How does an antibody grip a surface made mostly of polar and charged side chains? This site on YcnE, a putative monooxygenase from Bacillota, offers few hydrophobic residues, and any polar group a binder buries needs a partner to replace the water it loses.

Target sequence: MKTKENLLLNVTYTTKPGKRTEFIKTLTQLGVVEQSKQESGNIRYDYFYPLNSDDQLYLVEIWEDSKALALHTQTEHYKQLQSCKNEYLMHTQIEKFYICTTQ

Starting antibody Fv: VH: QITLKESGPTLVKPTQTLTLTCTFSGFSLDTSYVGVSWIRQPPGKALEWLASIKREDRKLNNPSLKSRLTVTKDTSKNQVVLTMTNMDPVDTATYYCARIYLSLDDNTLDVVWGQGTLVTVSS VL: DIQMTQSPSSLSTSVGDRVTITCRASQGISDVLAWYQQKPGKAPKLLIYAASKLESGVASRFSGSGSGTDFTFTISSLQPEDVATYFCQQLLIYPWTFGQGTKLEIK

The predicted pose of the binder on its target:
Amino acid sequence: MKTKENLLLNVTYTTKPGKRTEFIKTLTQLGVVEQSKQESGNIRYDYFYPLNSDDQLYLVEIWEDSKALALHTQTEHYKQLQSCKNEYLMHTQIEKFYICTTQ
Amino acid sequence: QITLKESGPTLVKPTQTLTLTCTFSGFSLDTSYVGVSWIRQPPGKALEWLASIKREDRKLNNPSLKSRLTVTKDTSKNQVVLTMTNMDPVDTATYYCARIYLSLDDNTLDVVWGQGTLVTVSS
Amino acid sequence: DIQMTQSPSSLSTSVGDRVTITCRASQGISDVLAWYQQKPGKAPKLLIYAASKLESGVASRFSGSGSGTDFTFTISSLQPEDVATYFCQQLLIYPWTFGQGTKLEIK
């Protein structure tokens, strides 16, 4: 069976001191997770807390392909997230991978 | 040669649970970009997407139907099953299953419909 | 949810005429839009995908155009066998939604 390459993004947000909880509230109010999961090309969109930091938030995204990610960046919920980053974040790190799934 | 066929009861009483089975051949749900979707059409009205199931048991349900819908698959039988609880006369419709191949990167859509089954909800 | 508003709801015209049907999406869907033909008692048949690409085996008199929110479906010269209801569908964001349909008849 021929496998397909998906796009994996590991995103680490470093928040301004004391701002992580407020950032999470804003993400929830904007509905970013729910709306991203409704995109036809989305496979995964989930936030995670790191065990040993109060100022970081991890996001794992899996997209079917590069076009799915490009369309995601044109959505209203993506633009809303981008517009609030300067208020809450000091740094964003993104690791991008092409992955194969088998089964 | 891809085929899909819907099977199940054609008459259901209000409040009962509807179970429909889509039996398919000529493709695998383990394939990228491929899903099986349930879509219904009330007589004389627009089509309404109900649910989809894709590889790795990924499921999506129409939120307008809340928790009434369950979609499952049995890959050993090439079947997808839709369960819809608390049926009402407004749910009277032709129910279709369809194979939908959608690749955004290739800008490609391919759709194969089953023949559909009319389900009437009446006392 | 993305609402698809289709116009007109019905149309009666003559063999050989040019037919135009429009769909408008309540928010941008890029070109992730399909057009279907449906005859009474039958499942829909895909005619156009990606807003403008003709499905294999579909007559060249059918065409589509548009991107973003405004889409047009055209039959260049109406034939008797084209009597049917026509629907658009967006497939970018779940729930996938359909236009309400245009019933096409011949006078």

HC and LC mark the binder's heavy and light chains, and residues without a chain label belong to the target. Numbering is sequential along each chain. All structures here are predicted, and the outcomes come from scoring their interfaces, not from measurement. Each mutant is built on and compared with the incumbent, the best design so far.

## HC S32T

What does threonine do at HC 32, in CDR-H1?

Result: The mutant scores level with the starting design, which remains the incumbent. Neither serine nor threonine makes steady contact with the target.

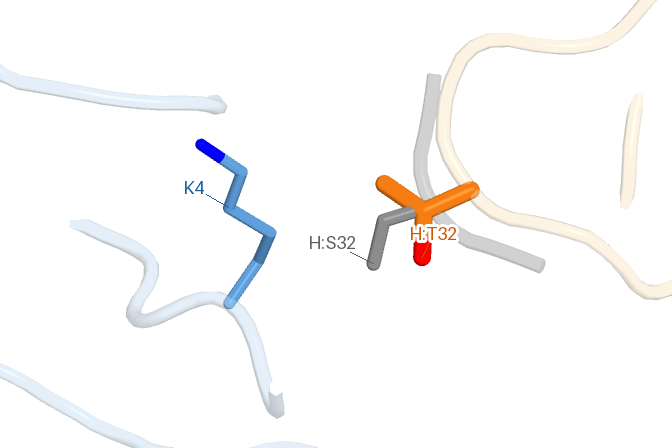
HC S32T near K4, with the old side chain gray, the new one orange and target residues blue. Dashes in these pictures mark polar contacts in a single prediction; the description keeps to bonds found in a majority of the models.

## HC D105K

What follows from reversing a charge in CDR-H3?

Result: Predicted affinity is about the same, so lysine is not kept. It removes a like-charge pairing with D65 while preserving the packing and backbone hydrogen bond there, and HC L104 gains a backbone hydrogen bond to K67. These apparent gains leave the tie unexplained.

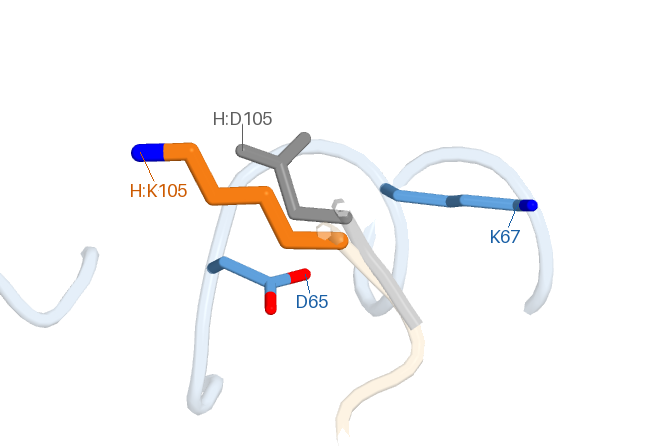
HC D105K with D65 and K67.

## LC L92H

How does histidine compare with leucine in CDR-L3?

Result: The calculation has no clear preference, and leucine stays. Both residues hydrogen-bond to S40 through their backbone and rest against L71, which may make them interchangeable. LC I93 also picks up contact with E39.

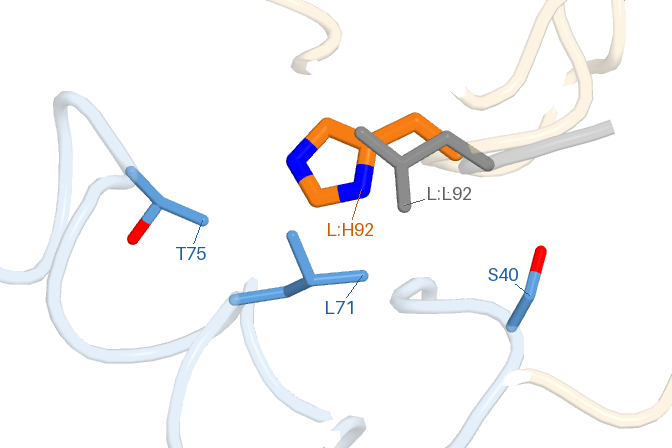
LC L92H with S40, L71 and T75.

## HC Y33W

What happens with a larger aromatic ring in CDR-H1?

Result: The mutant scores below the incumbent. Tyrosine lies against K4 and E64 and hydrogen-bonds to D65, whereas tryptophan contacts K4 and I43. Losing the partnership with the two acidic residues is a likely cost.

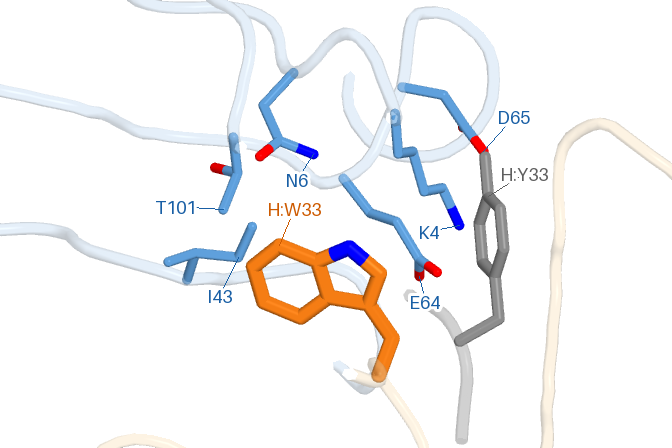
HC Y33W with K4, I43, E64 and D65.

## LC S30R

How does a long, charged side chain fare in CDR-L1?

Result: Predicted affinity is lower. Serine only grazes L71, while arginine presses against it and hydrogen-bonds to Q74. However, LC L92 loses L71, HC L104 loses K67, and LC I93 trades Q38 for E39. The new contacts seem to displace more useful ones.

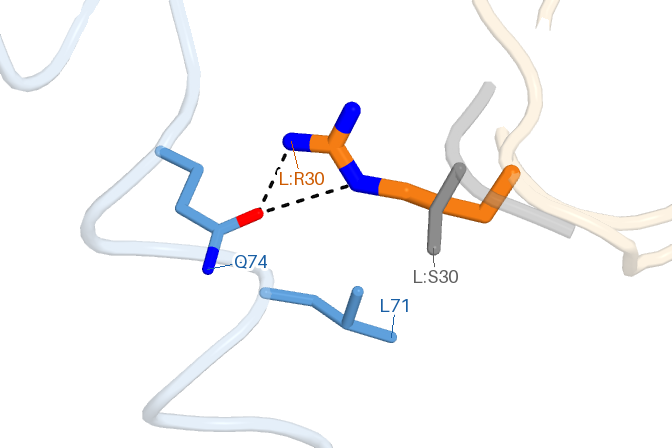
LC S30R with L71 and Q74.

## HC R55Q

What if a CDR-H2 arginine becomes neutral glutamine?

Result: The score is essentially unchanged, and arginine stays. Its hydrogen bond and packing with T101 vanish in the mutant, suggesting that they contribute little.

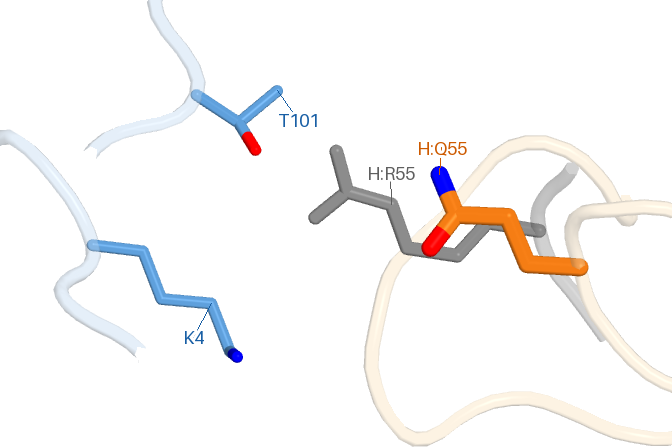
HC R55Q with K4 and T101.

## HC R55V and LC W96Y

How do valine in CDR-H2 and tyrosine in CDR-L3 fare together?

Result: The pair is strongly disfavored by the calculation. The original residues hydrogen-bond to T101 and S40, respectively, but the mutant cannot be placed reliably on the target. Tolerance of HC R55Q casts suspicion on losing the tryptophan, although valine could also be responsible.

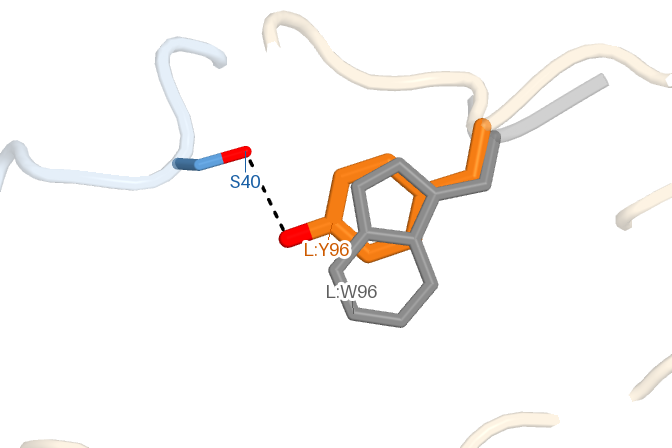
LC W96Y with S40.

## HC S32Y and LC Y94L

What comes of adding a tyrosine to CDR-H1 and removing one from CDR-L3?

Result: This mutant is inferior by the score. In the incumbent, HC S32 has no steady partner, while LC Y94 lies against Q38 and S40 and bonds backbone to backbone with Q38. The mutant's binding geometry is uncertain, and neither replacement can be singled out.

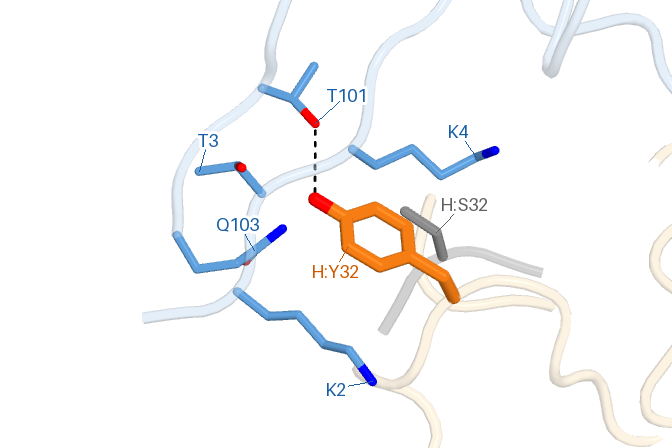
HC S32Y with K2, T3, K4, T101 and Q103.

## HC D105Y and LC I93T

What about tyrosine in CDR-H3 with threonine in CDR-L3?

Result: Predicted affinity is far lower. The original residues contact D65 and Q38, respectively, but the mutant yields no dependable model of the complex to explain the drop.

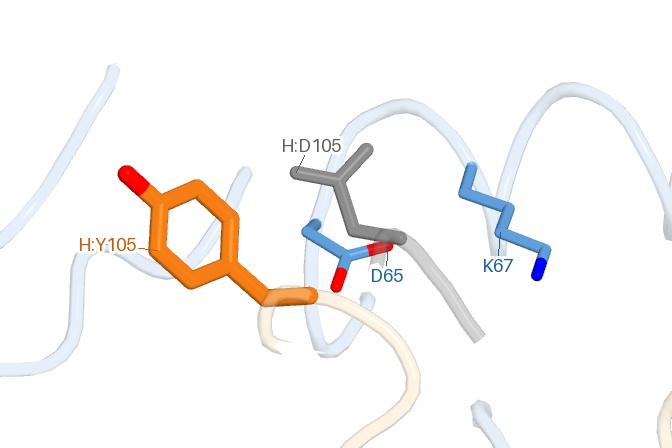
HC D105Y with D65 and K67.

## HC S32K

How does lysine fare at HC 32?

Result: It is predicted to stabilize the complex, and this mutant becomes the incumbent. Where serine had no lasting contact, lysine hydrogen-bonds to the backbones of K4, E5 and E64 and packs against K4 and E64. Its reach and ammonium tip, which threonine and tyrosine lack, plausibly suit these carbonyls. HC D105 meanwhile loses its backbone hydrogen bond to D65.

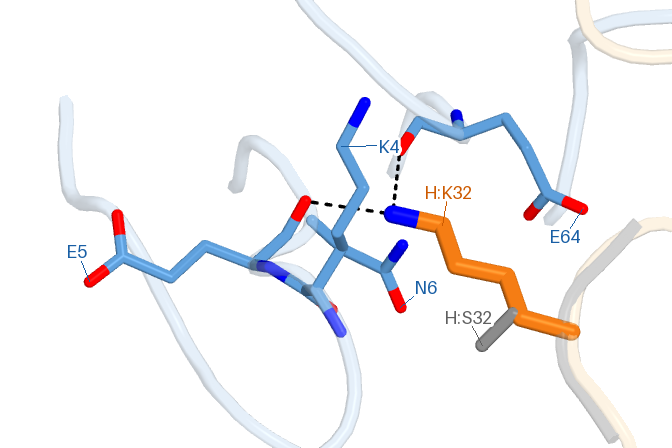
HC S32K with K4, E5, N6 and E64.

## HC Y33F and HC D105N

What if CDR-H1 sheds a hydroxyl and CDR-H3 a negative charge?

Result: The pair scores below the incumbent. Phenylalanine still touches E64 but cannot make tyrosine's hydrogen bond to D65. Asparagine relieves the like-charge pairing with D65 and regains the backbone bond, but gives up a salt bridge to K4. HC K32 also loses hold of E64. The missing hydroxyl echoes HC Y33W, though its effect is not isolated here.

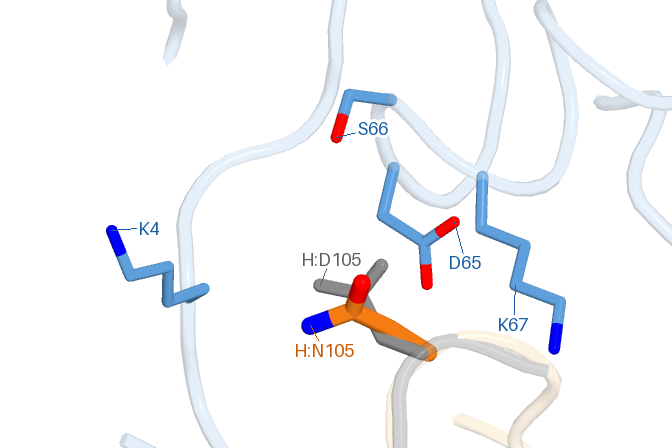
HC D105N with K4, D65, S66 and K67.

## HC L60F and HC D105Y

What do new aromatic rings in CDR-H2 and CDR-H3 do?

Result: The calculation favors the pair, and both are carried forward. Phenylalanine only brushes K37 and Q38, much as leucine brushed K37. Tyrosine packs against T3, K4 and D65, dropping aspartate's K4 salt bridge, K67 contact and like-charge pairing with D65. Elsewhere, HC K32 bonds to N6, HC K54 forms a salt bridge with E64 and LC Q27 meets E76, while LC Y94 leaves S40.

Neither replacement can claim the gain alone. The earlier drop with HC D105Y may reflect LC I93T or the different background.

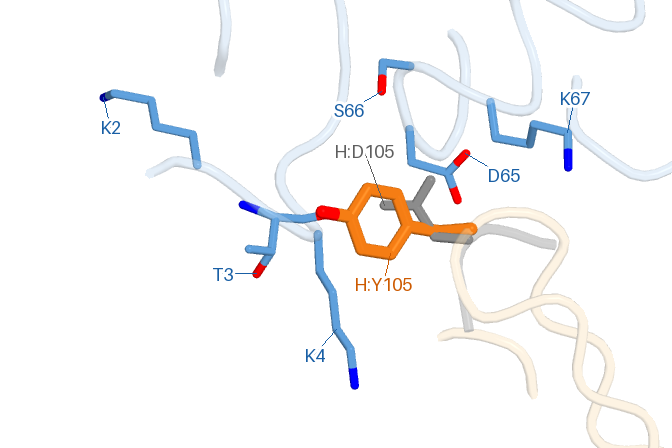
HC D105Y with T3, K4, D65 and K67.

## HC F60A and LC L91G

What follows from shrinking side chains in CDR-H2 and CDR-L3?

Result: The mutant scores far below the incumbent. Alanine loses phenylalanine's faint contacts, while glycine keeps the backbone bond to S40. Hydrogen bonds from HC K32 to N6, HC K54 to S40 and HC R58 to N42 disappear, despite gains at E5 and K67. One or both larger side chains may support the loops indirectly.

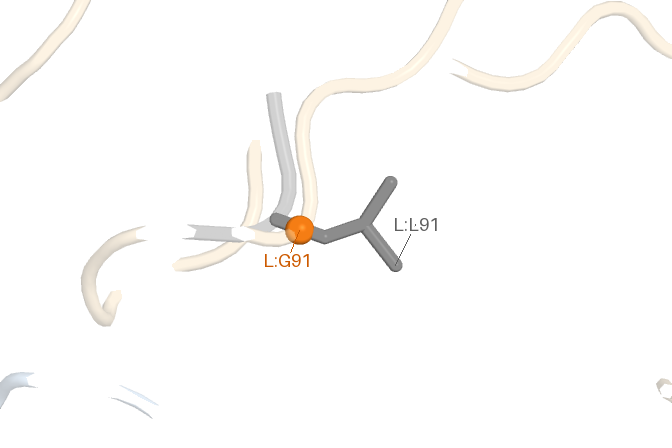
LC L91G, with no target residue near enough to draw.

## HC L104F

How does phenylalanine compare with leucine in CDR-H3?

Result: Predicted affinity is higher, making this the new incumbent. The ring retains leucine's contacts with K67, A68 and L71 and extends to S40 and G41, while LC V32 now meets L71. Fuller coverage of this partly hydrophobic patch probably outweighs the lost salt bridge between HC K54 and E64.

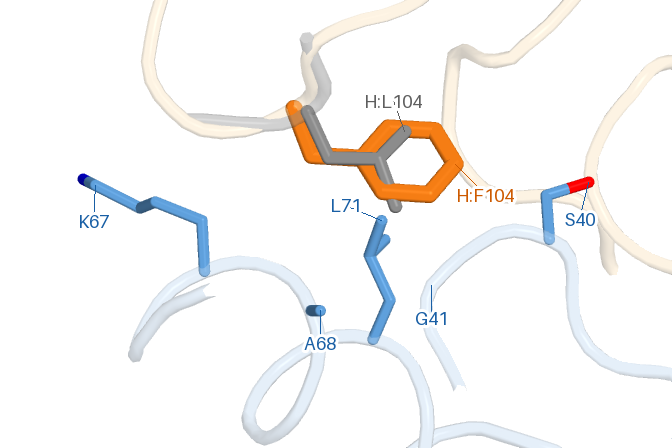
HC L104F with S40, G41, K67, A68 and L71.

## LC L92I

What if the side chain at LC 92 branches closer to the backbone?

Result: Isoleucine is predicted to destabilize the complex. The backbone bonds to S40 survive, but packing against L71 does not. Histidine kept that contact and tied with leucine, so reaching L71 seems to matter more than hydrophobicity alone.

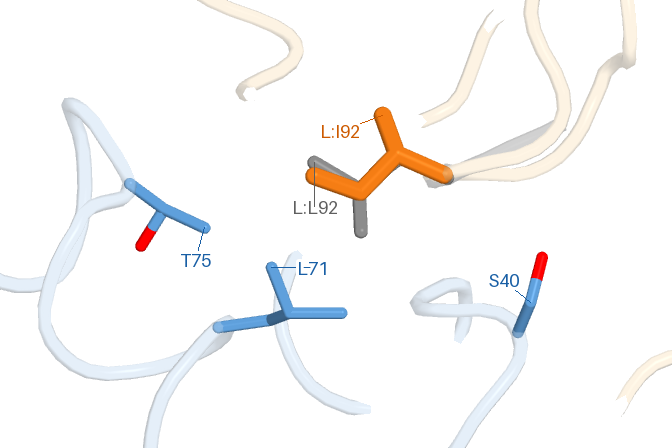
LC L92I with S40, L71 and T75.

## LC I93H and LC Y94N

How do two polar neighbors fare in CDR-L3?

Result: The mutant is far inferior by the score. Histidine exchanges isoleucine's packing against Q38 for several glancing contacts, while asparagine preserves tyrosine's interactions with Q38. HC E56 gains a hydrogen bond to T101, but HC K32, HC K54 and HC R58 each lose one. The disturbance appears to spread across chains, and either replacement could cause it.

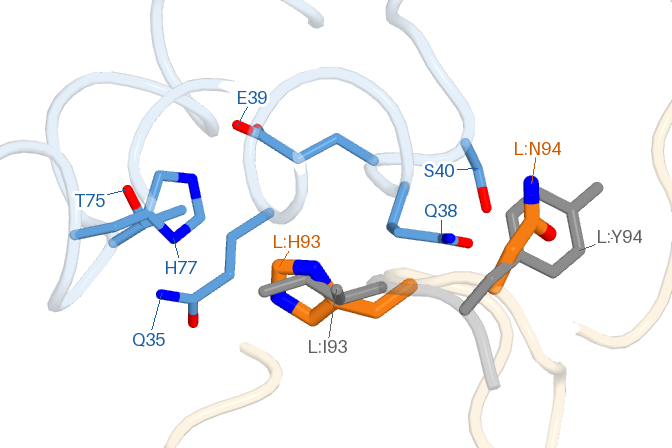
LC I93H and LC Y94N with Q35, Q38, E39, S40, T75 and H77.

## LC I93R

What does arginine alone do at LC 93?

Result: It is strongly disfavored by the calculation. Arginine keeps the Q38 contact, adds E39 and hydrogen-bonds to Q35, and HC Y105 gains a backbone bond to D65. Yet HC K32 loses N6, HC K54 loses S40 and LC V32 loses L71. Accommodating the long side chain may shift the wider interface.

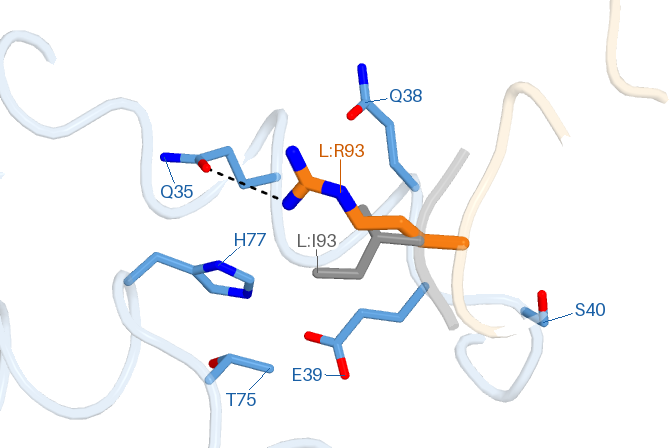
LC I93R with Q35, Q38 and E39.

## What this target wants

The best design combines HC S32K, HC L60F, HC L104F and HC D105Y. It scores far above the start, with a confidently predicted interface.

Final sequence: VH: QITLKESGPTLVKPTQTLTLTCTFSGFSLDTKYVGVSWIRQPPGKALEWLASIKREDRKFNNPSLKSRLTVTKDTSKNQVVLTMTNMDPVDTATYYCARIYLSFYDNTLDVVWGQGTLVTVSS VL: DIQMTQSPSSLSTSVGDRVTITCRASQGISDVLAWYQQKPGKAPKLLIYAASKLESGVASRFSGSGSGTDFTFTISSLQPEDVATYFCQQLLIYPWTFGQGTKLEIK

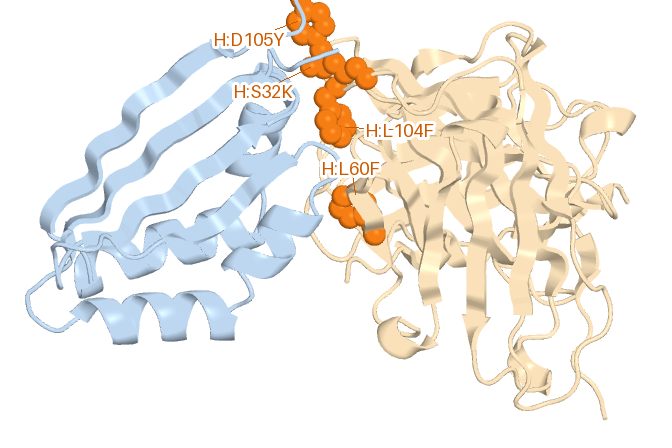
The final complex, with the target pale blue, the binder pale orange and side chains that differ from the start as orange spheres.

Around K4, E64 and D65, the predictions favor well-placed hydrogen-bond donors: lysine at HC 32 and tyrosine at HC 33. Against L71, they favor phenylalanine at HC 104 and a side chain at LC 92 that stays in contact, such as leucine or histidine. Aromatics at HC 60 and HC 105 are supported as a pair.

The stretch from Q38 to N42 is held by the backbones of LC L91, LC L92 and LC Y94, together with LC W96, HC K54 and HC R58. The calculations favor preserving this network and keeping isoleucine at LC 93, since every mutant altering that residue scores far lower. They argue against trimming CDR-L3 side chains, though only from paired replacements, and against arginine at LC 30 or LC 93, where new local contacts come with losses elsewhere.